# Shaping a nanobody to the helical face of YgiN

An arginine sits near the end of a helix on our target, the quinol monooxygenase YgiN from Burkholderiales. Its charged tip can donate hydrogen bonds, while its long hydrocarbon stem offers a surface for nonpolar side chains. We follow a nanobody designed against this site, and every structure and binding effect we meet is computed, not measured.

The target: MGKTTMVRYKTHPGHAARNAELIAQVFAALARDRPAGIRYLVLRAEDGLSFTHVATLEDGLPVHPLTSLPEFQAFVADIRTRCEVPPEQTGAEVLGRYPA

The starting nanobody: QVQLQESGGGLVAAGGSLRLSCAASGNTDRLLLTGWYRQAPGKERELVASILVVGFTAYADSVKGRFTISRDNAKNTVYLAMASLKPEDTAVYYCAAATKLRSPNLRQPPEQYDYWGQGTQVTVSS

Predicted starting complex, target first:
Amino acid sequence: MGKTTMVRYKTHPGHAARNAELIAQVFAALARDRPAGIRYLVLRAEDGLSFTHVATLEDGLPVHPLTSLPEFQAFVADIRTRCEVPPEQTGAEVLGRYPA
Amino acid sequence: QVQLQESGGGLVAAGGSLRLSCAASGNTDRLLLTGWYRQAPGKERELVASILVVGFTAYADSVKGRFTISRDNAKNTVYLAMASLKPEDTAVYYCAAATKLRSPNLRQPPEQYDYWGQGTQVTVSS
Repeated sequence: MGKTTMVRYKTHPGHAARNAELIAQVFAALARDRPAGIRYLVLRAEDGLSFTHVATLEDGLPVHPLTSLPEFQAFVADIRTRCEVPPEQTGAEVLGRYPA
Repeated sequence: QVQLQESGGGLVAAGGSLRLSCAASGNTDRLLLTGWYRQAPGKERELVASILVVGFTAYADSVKGRFTISRDNAKNTVYLAMASLKPEDTAVYYCAAATKLRSPNLRQPPEQYDYWGQGTQVTVSS
């Protein structure tokens, strides 16, 4: 069974555009490589500054589908310096998804 | 420029629990990966668990289901909750932190970490 993680943070006002650009590069890499075993959603709130990442990874993957991407490594490299409210991770249970 | 301080070690009976803390101070903004390592007498330092700044984790097989790594970024602290302790868990436990992710599976060998704490002894009696 896969494990779902929710990460929330808020960027400084001047860093939100850069944060969104780094996320876009991660998604371009996912579209390029199409790794199996991951579902990944990233949201920017209406305030333009608050971000939520929801990732579900299957158990037992031979290669981690995000941390193996240079683009994801670039996204995380200075994330704390971009954030007014630092990343907070929680585990989560998927109660539903549509479409499945 | 980064200091790591472990706490929470001690003597505990088999089946018991301990919670280790690793507090980071100094220029912590570039820390990406924090790991707990342990070293028993006559053995090499081995990975116990690691956690990325955004919450992804890895565990040694020997501790899966018994140990939980977590982080509180506001306090710059990483925790290792240890349950169902066994005598073979007896070791000095070290906190380590890295500014680069060199092993994508989060299982970096000790030489790939930039900072180390002084260690805290965990002794599990039978």

Numbering runs sequentially along each chain, without an antibody scheme. Our arginine is the target's Arg80, approached by the nanobody's CDR1, CDR2 and framework. CDR2 also covers the target's Phe72, Val76 and Ile79, while CDR3 lies over its Thr67 and Ser68. Mutations are always in the nanobody, and each variant is compared with the parent, the best design so far.

## The helix around Arg80

We begin with Thr28Glu and Leu31Glu in CDR1 and Val53Phe in CDR2, and predicted binding is reduced. Both glutamates hydrogen-bond to the target's Arg80, but through their backbones, so the new charges gain no evident partner. Phe53 reaches the target's Pro87, while the nanobody's Val54 loses Phe72, perhaps displaced by the ring. We keep the starting design.

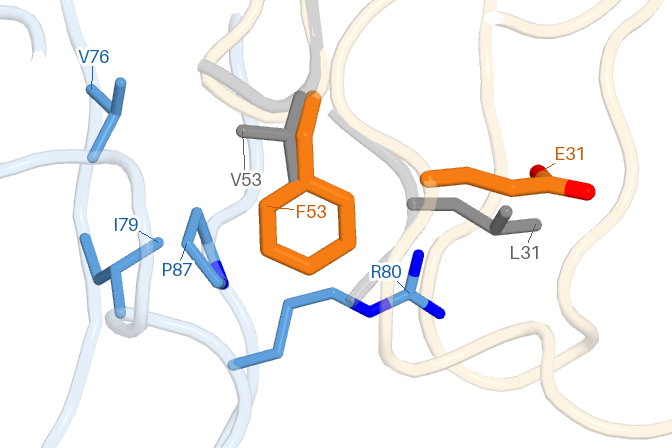
Val53Phe and Leu31Glu beside Ile79, Arg80 and Pro87, with old side chains gray, new ones orange and target residues blue. These views use one predicted model apiece and draw its polar contacts as dashes; only those that persist from model to model count as bonds in the text.

Next come Leu32Ile, Val53Ile and, in CDR3, Leu101Phe, which together are predicted to strengthen binding. Ile32 keeps the target's Val76 and Ala77, and Ile53 keeps Ile79 and Arg80. Phe101 extends from the target's Thr67 to Gln73, though the nanobody's Val54 and Leu106 lose contacts. Fuller nonpolar coverage may explain the gain, but we cannot credit any single mutation. This becomes the parent.

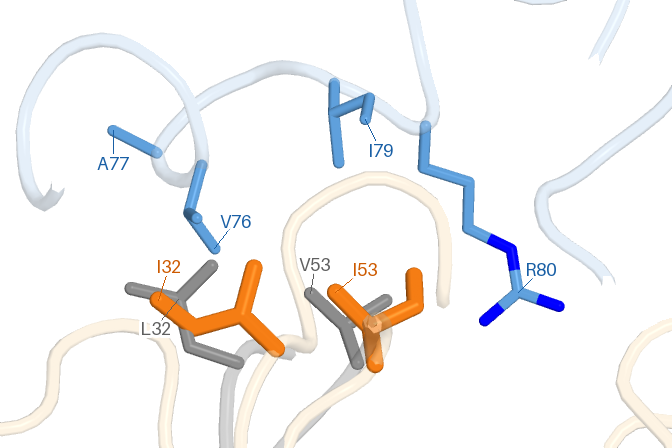
Val53Ile and Leu32Ile with the target's Val76, Ala77, Ile79 and Arg80.

## CDR2, CDR3 and their footholds

With Val54Tyr and Gly55His in CDR2, predicted affinity is lower. Position 54 trades the target's Phe72 for Pro87, and His55 lies against the strand residues Val7 and Gln89. The nanobody's Leu52 also loses Val76, so the larger rings may draw the loop away from the helix. The parent stands.

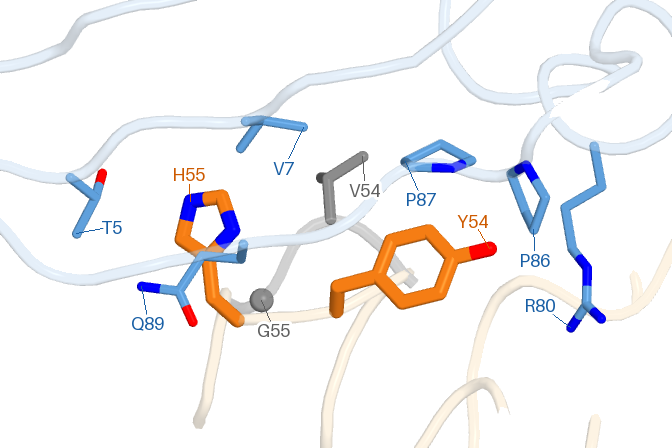
Val54Tyr and Gly55His near the target's Val7, Pro87 and Gln89, with the old binder laid onto the new pose.

Thr28Val, Pro104Lys and Leu106Asn are predicted to be very damaging. Positions 28 and 106 are marginal before and after. Pro104, however, rests on the target's Ser68 and makes a backbone hydrogen bond to Thr67, whereas lysine only grazes Val63 and His64. Losing that foothold is a plausible cause, and we discard the variant.

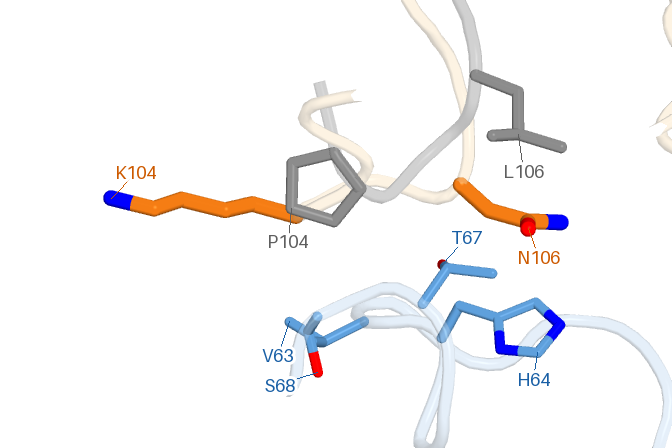
Pro104Lys and Leu106Asn with the target's Val63, His64, Thr67 and Ser68.

Now take Thr28Ser, Val54Pro and Phe56Ile: this variant is predicted to bind better. The backbones of Ser28 and Leu31 gain hydrogen bonds to the target's Arg80. Pro54 moves from Phe72 to the target's Val7, and the smaller Ile56 gives up Leu66 but retains His64, Thr67 and Phe72. The hydrogen bonds may contribute, although similar ones appear in variants that fare worse. All three mutations enter the parent.

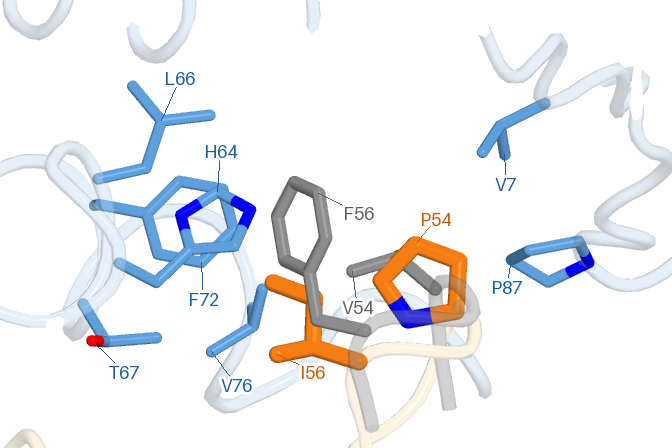
Phe56Ile and Val54Pro with the target's Val7, His64, Leu66, Thr67 and Phe72.

## CDR1 and the neighbouring strands

Ser28Pro, Leu31Val and Ile53Leu are predicted to weaken binding. Pro28 preserves the backbone bond to the target's Arg80, but Val31 loses its own. Leu53 stays on Arg80 and lets go of Pro87, suggesting that where a side chain branches may matter as much as its size. We keep the parent.

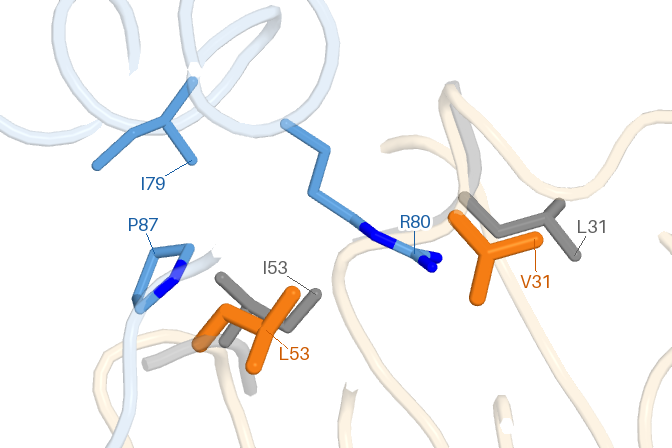
Ile53Leu and Leu31Val beside the target's Ile79, Arg80 and Pro87.

For Arg30His with Gly55Tyr, predicted binding is reduced. Position 30 remains peripheral, near the target's Thr81. Tyr55 spreads across the target's Thr5, Val7 and Gln89, but glycine's backbone hydrogen bond to Gln89 disappears. The added surface may not repay that loss, and neither mutation is retained.

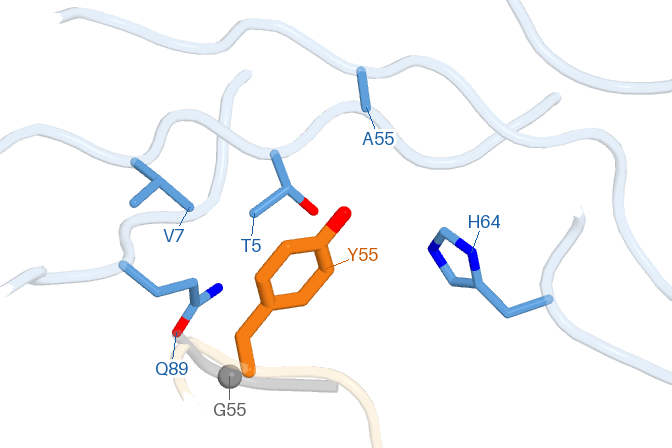
Gly55Tyr with the target's Thr5, Val7 and Gln89.

Combining Asp29Ser, Arg30Ser and Leu106Glu gives a much lower predicted affinity. All three original residues make only glancing contact, and Ser29 even gains a backbone bond to the target's Arg80, so the contacts do not explain the drop. Removing a negative charge near that arginine is one possibility. The parent stays.

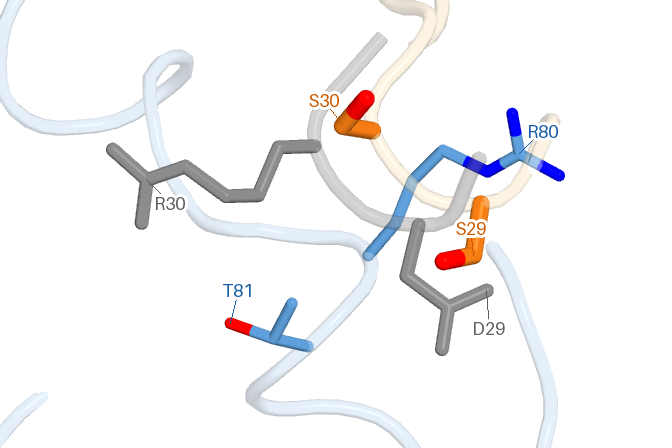
Asp29Ser and Arg30Ser near the target's Arg80 and Thr81.

Asp29Pro, Leu31Val and Gly55Ile together are predicted to bind far worse. Pro29 settles against the target's Thr81, Val31 keeps its bond to Arg80, and Ile55 adds Val7 while holding Gln89. But the nanobody's Pro54 loses Val7, and its framework Asn76 loses a hydrogen bond to Arg80. Local gains seem to come at other residues' expense, so we set these aside.

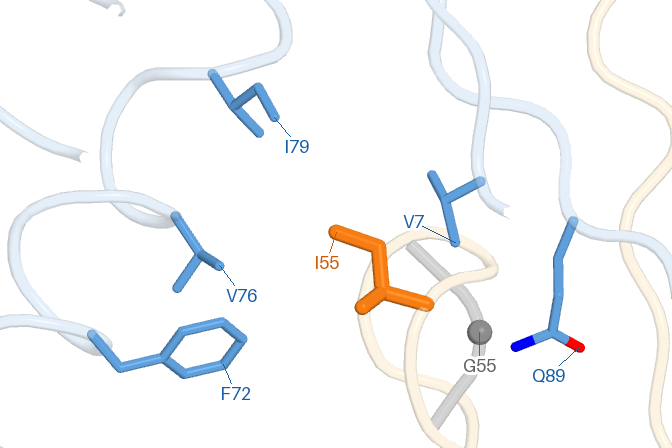
Gly55Ile among the target's Val7, Phe72, Val76, Ile79 and Gln89.

Arg30Leu arrives with Pro54Val, a return to the starting residue, and predicted binding is improved. Where arginine only brushes the helix, Leu30 lies against the target's Asp78. Val54 leaves the strand for the target's Val76, and Ile53 recovers Ile79. The Arg80 backbone bonds from CDR1 disappear, but framework Asn73 gains one, and the nanobody's Arg71 no longer holds its like charge near Arg80. Closer helix packing and less repulsion could both help. This is our new parent.

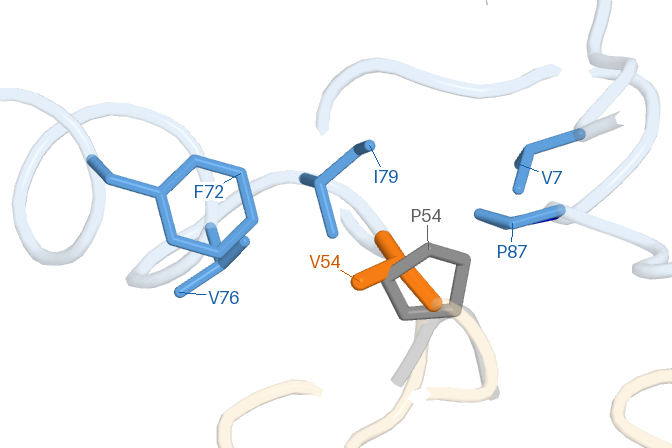
Pro54Val with the target's Val7, Phe72, Val76, Ile79 and Pro87.

## From Thr67 along the helical face

In CDR3, Lys100Thr and Pro104Arg are predicted to weaken binding sharply. Position 100 still just skims the target's Gln73, and Arg104 retains proline's contacts with Thr67 and Ser68. The contacts offer no explanation, though proline's ring restricts the backbone and may hold this loop in shape. We stay with the parent.

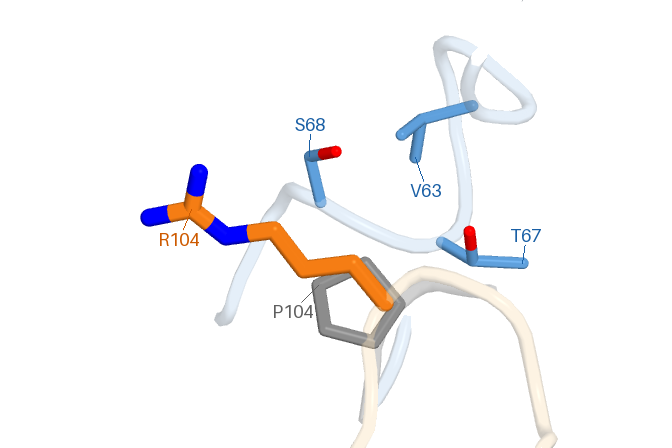
Pro104Arg beside the target's Val63, Thr67 and Ser68.

What about Val54His, Ile56Thr and Phe101Lys? Predicted affinity is far lower, and the nanobody cannot be placed reliably. In the parent, these side chains cover the target's Val76, Phe72 and Thr67, among others. Making all three more polar plausibly undermines that packing, but the new contacts are unknown. None is kept.

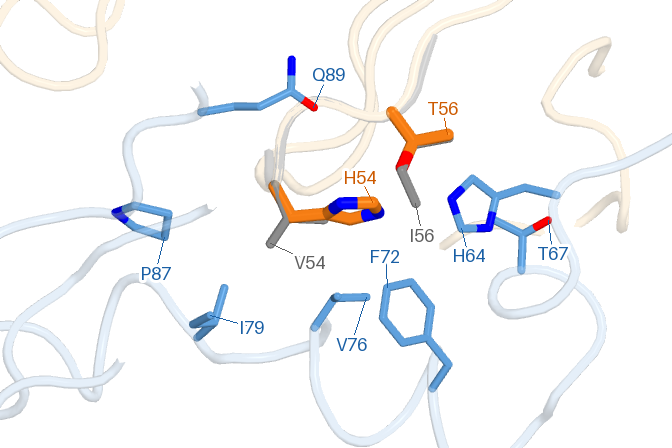
Val54His and Ile56Thr laid onto the earlier design's pose, near the target's His64, Thr67, Phe72 and Val76.

Ile53Arg, Gly55Arg and Phe101Leu are predicted to be severely damaging, again leaving the binding orientation uncertain. A positive charge replaces the isoleucine that meets the target's Ile79 and Arg80, which could cause repulsion. The ring that covers Thr67 and Gln73 goes too, so the blame cannot be divided. The parent remains.

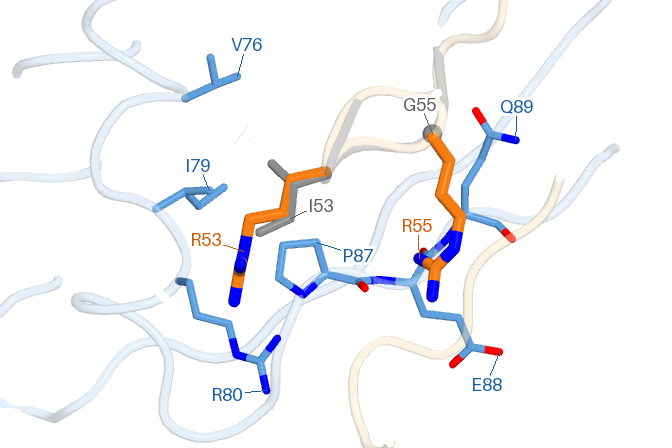
Ile53Arg and Gly55Arg laid onto the earlier design's pose, near the target's Ile79, Arg80, Glu88 and Gln89.

With Gly55Glu, Phe101Leu and Pro104Leu, the nanobody is predicted to bind much worse, and no dependable arrangement emerges. Both CDR3 residues that grip the target's Thr67 to Gln73 stretch are replaced, and a charge is added near Gln89. Leucine's hydrophobicity may be no substitute for the shapes of those rings. We drop this variant.

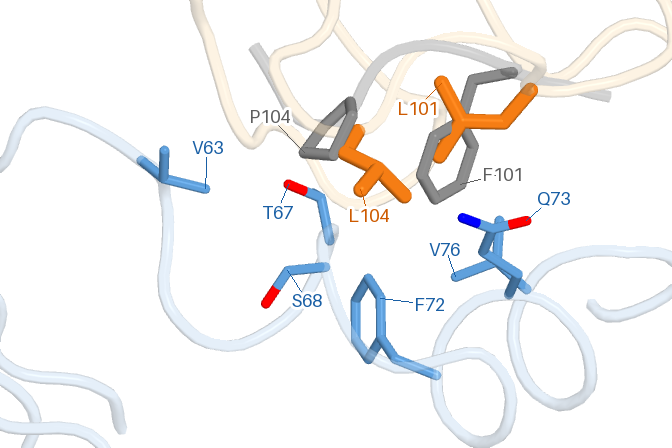
Pro104Leu and Phe101Leu with the target's Thr67, Ser68 and Gln73.

Ile53Met, Gly55Ser and Asn105Ile leave predicted binding greatly reduced. The nanobody shifts: Met53 leaves the target's Arg80 and adds Val76 and Pro87, Ser55 presses against Gln89, and the once peripheral position 105 meets Thr67 and Gln73. Meanwhile the nanobody's Leu30, Val54 and Phe101 lose Asp78, Val76 and Thr67 respectively. The new contacts apparently cannot replace the old, and the parent is unchanged.

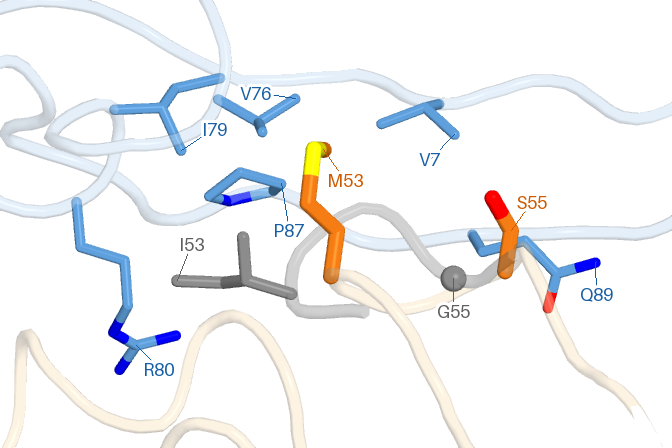
Ile53Met and Gly55Ser with the target's Val76, Ile79, Arg80, Pro87 and Gln89.

Consider Ile32Thr, Ile53Asn and Phe101Leu, for which predicted affinity is lower. Thr32 nearly leaves the target's Val76 and Ala77, and Leu101 nearly leaves Thr67 and Gln73. Asn53 hydrogen-bonds to the target's Val76 backbone but loses Ile79, and the framework's bonds to Arg80 vanish. The new polar contact seems poor compensation, so we keep the parent.

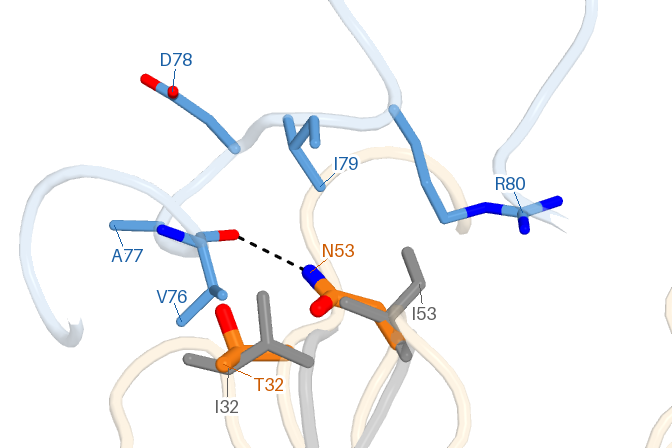
Ile53Asn and Ile32Thr beside the target's Val76, Ala77, Ile79 and Arg80.

Asp29Glu, Gly55Arg and Phe101Tyr are predicted to weaken binding substantially. Tyr101 keeps phenylalanine's contacts and adds a hydrogen bond to the target's Thr67 backbone. Arg55 reaches Pro87, Glu88 and Gln89, while position 29 slips from Arg80 to Thr81. These mostly richer contacts do not account for the outcome, though burying polar groups has a cost. The mutations are not adopted.

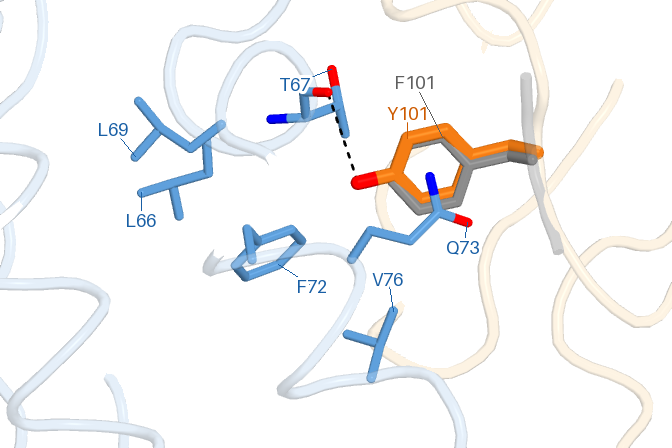
Phe101Tyr with the target's Thr67, Phe72 and Gln73.

## The whole interface

The best design overall is the parent we reach with Arg30Leu and Pro54Val. Relative to the start, it carries Thr28Ser, Arg30Leu, Leu32Ile, Val53Ile, Phe56Ile and Leu101Phe. It is predicted to bind far better, with a confidently modelled interface.

Its sequence: QVQLQESGGGLVAAGGSLRLSCAASGNSDLLILTGWYRQAPGKERELVASILIVGITAYADSVKGRFTISRDNAKNTVYLAMASLKPEDTAVYYCAAATKFRSPNLRQPPEQYDYWGQGTQVTVSS

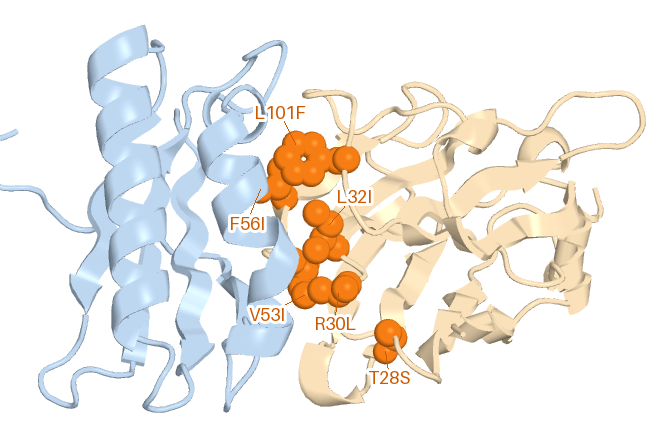
The final complex, with the target pale blue, the binder pale orange and side chains that differ from the start as orange spheres.

So what does this target want? Since mutations always come in groups, we are reading patterns. The predictions favor branched, nonpolar side chains along the helical face: the nanobody's Leu30 against the target's Asp78, Ile32 on Val76 and Ala77, Ile53 on Ile79 and Arg80, Val54 on Val76, and Ile56 across His64, Thr67 and Phe72.

In CDR3, they favor the rings of Phe101 and Pro104, which combine packing with backbone hydrogen bonds to the target's Gln73 and Thr67. Around the target's Arg80, they favor keeping the nanobody's Asp29 and the hydrogen bonds from framework Asn73 and Asn76.

They argue against polar, charged or bulky aromatic residues at nanobody positions 53 and 54, and against replacing Gly55, since every variant that gives it a side chain is predicted to bind worse. Above all, they disfavor reaching for extra contacts on the strands at the cost of a close fit to the helix.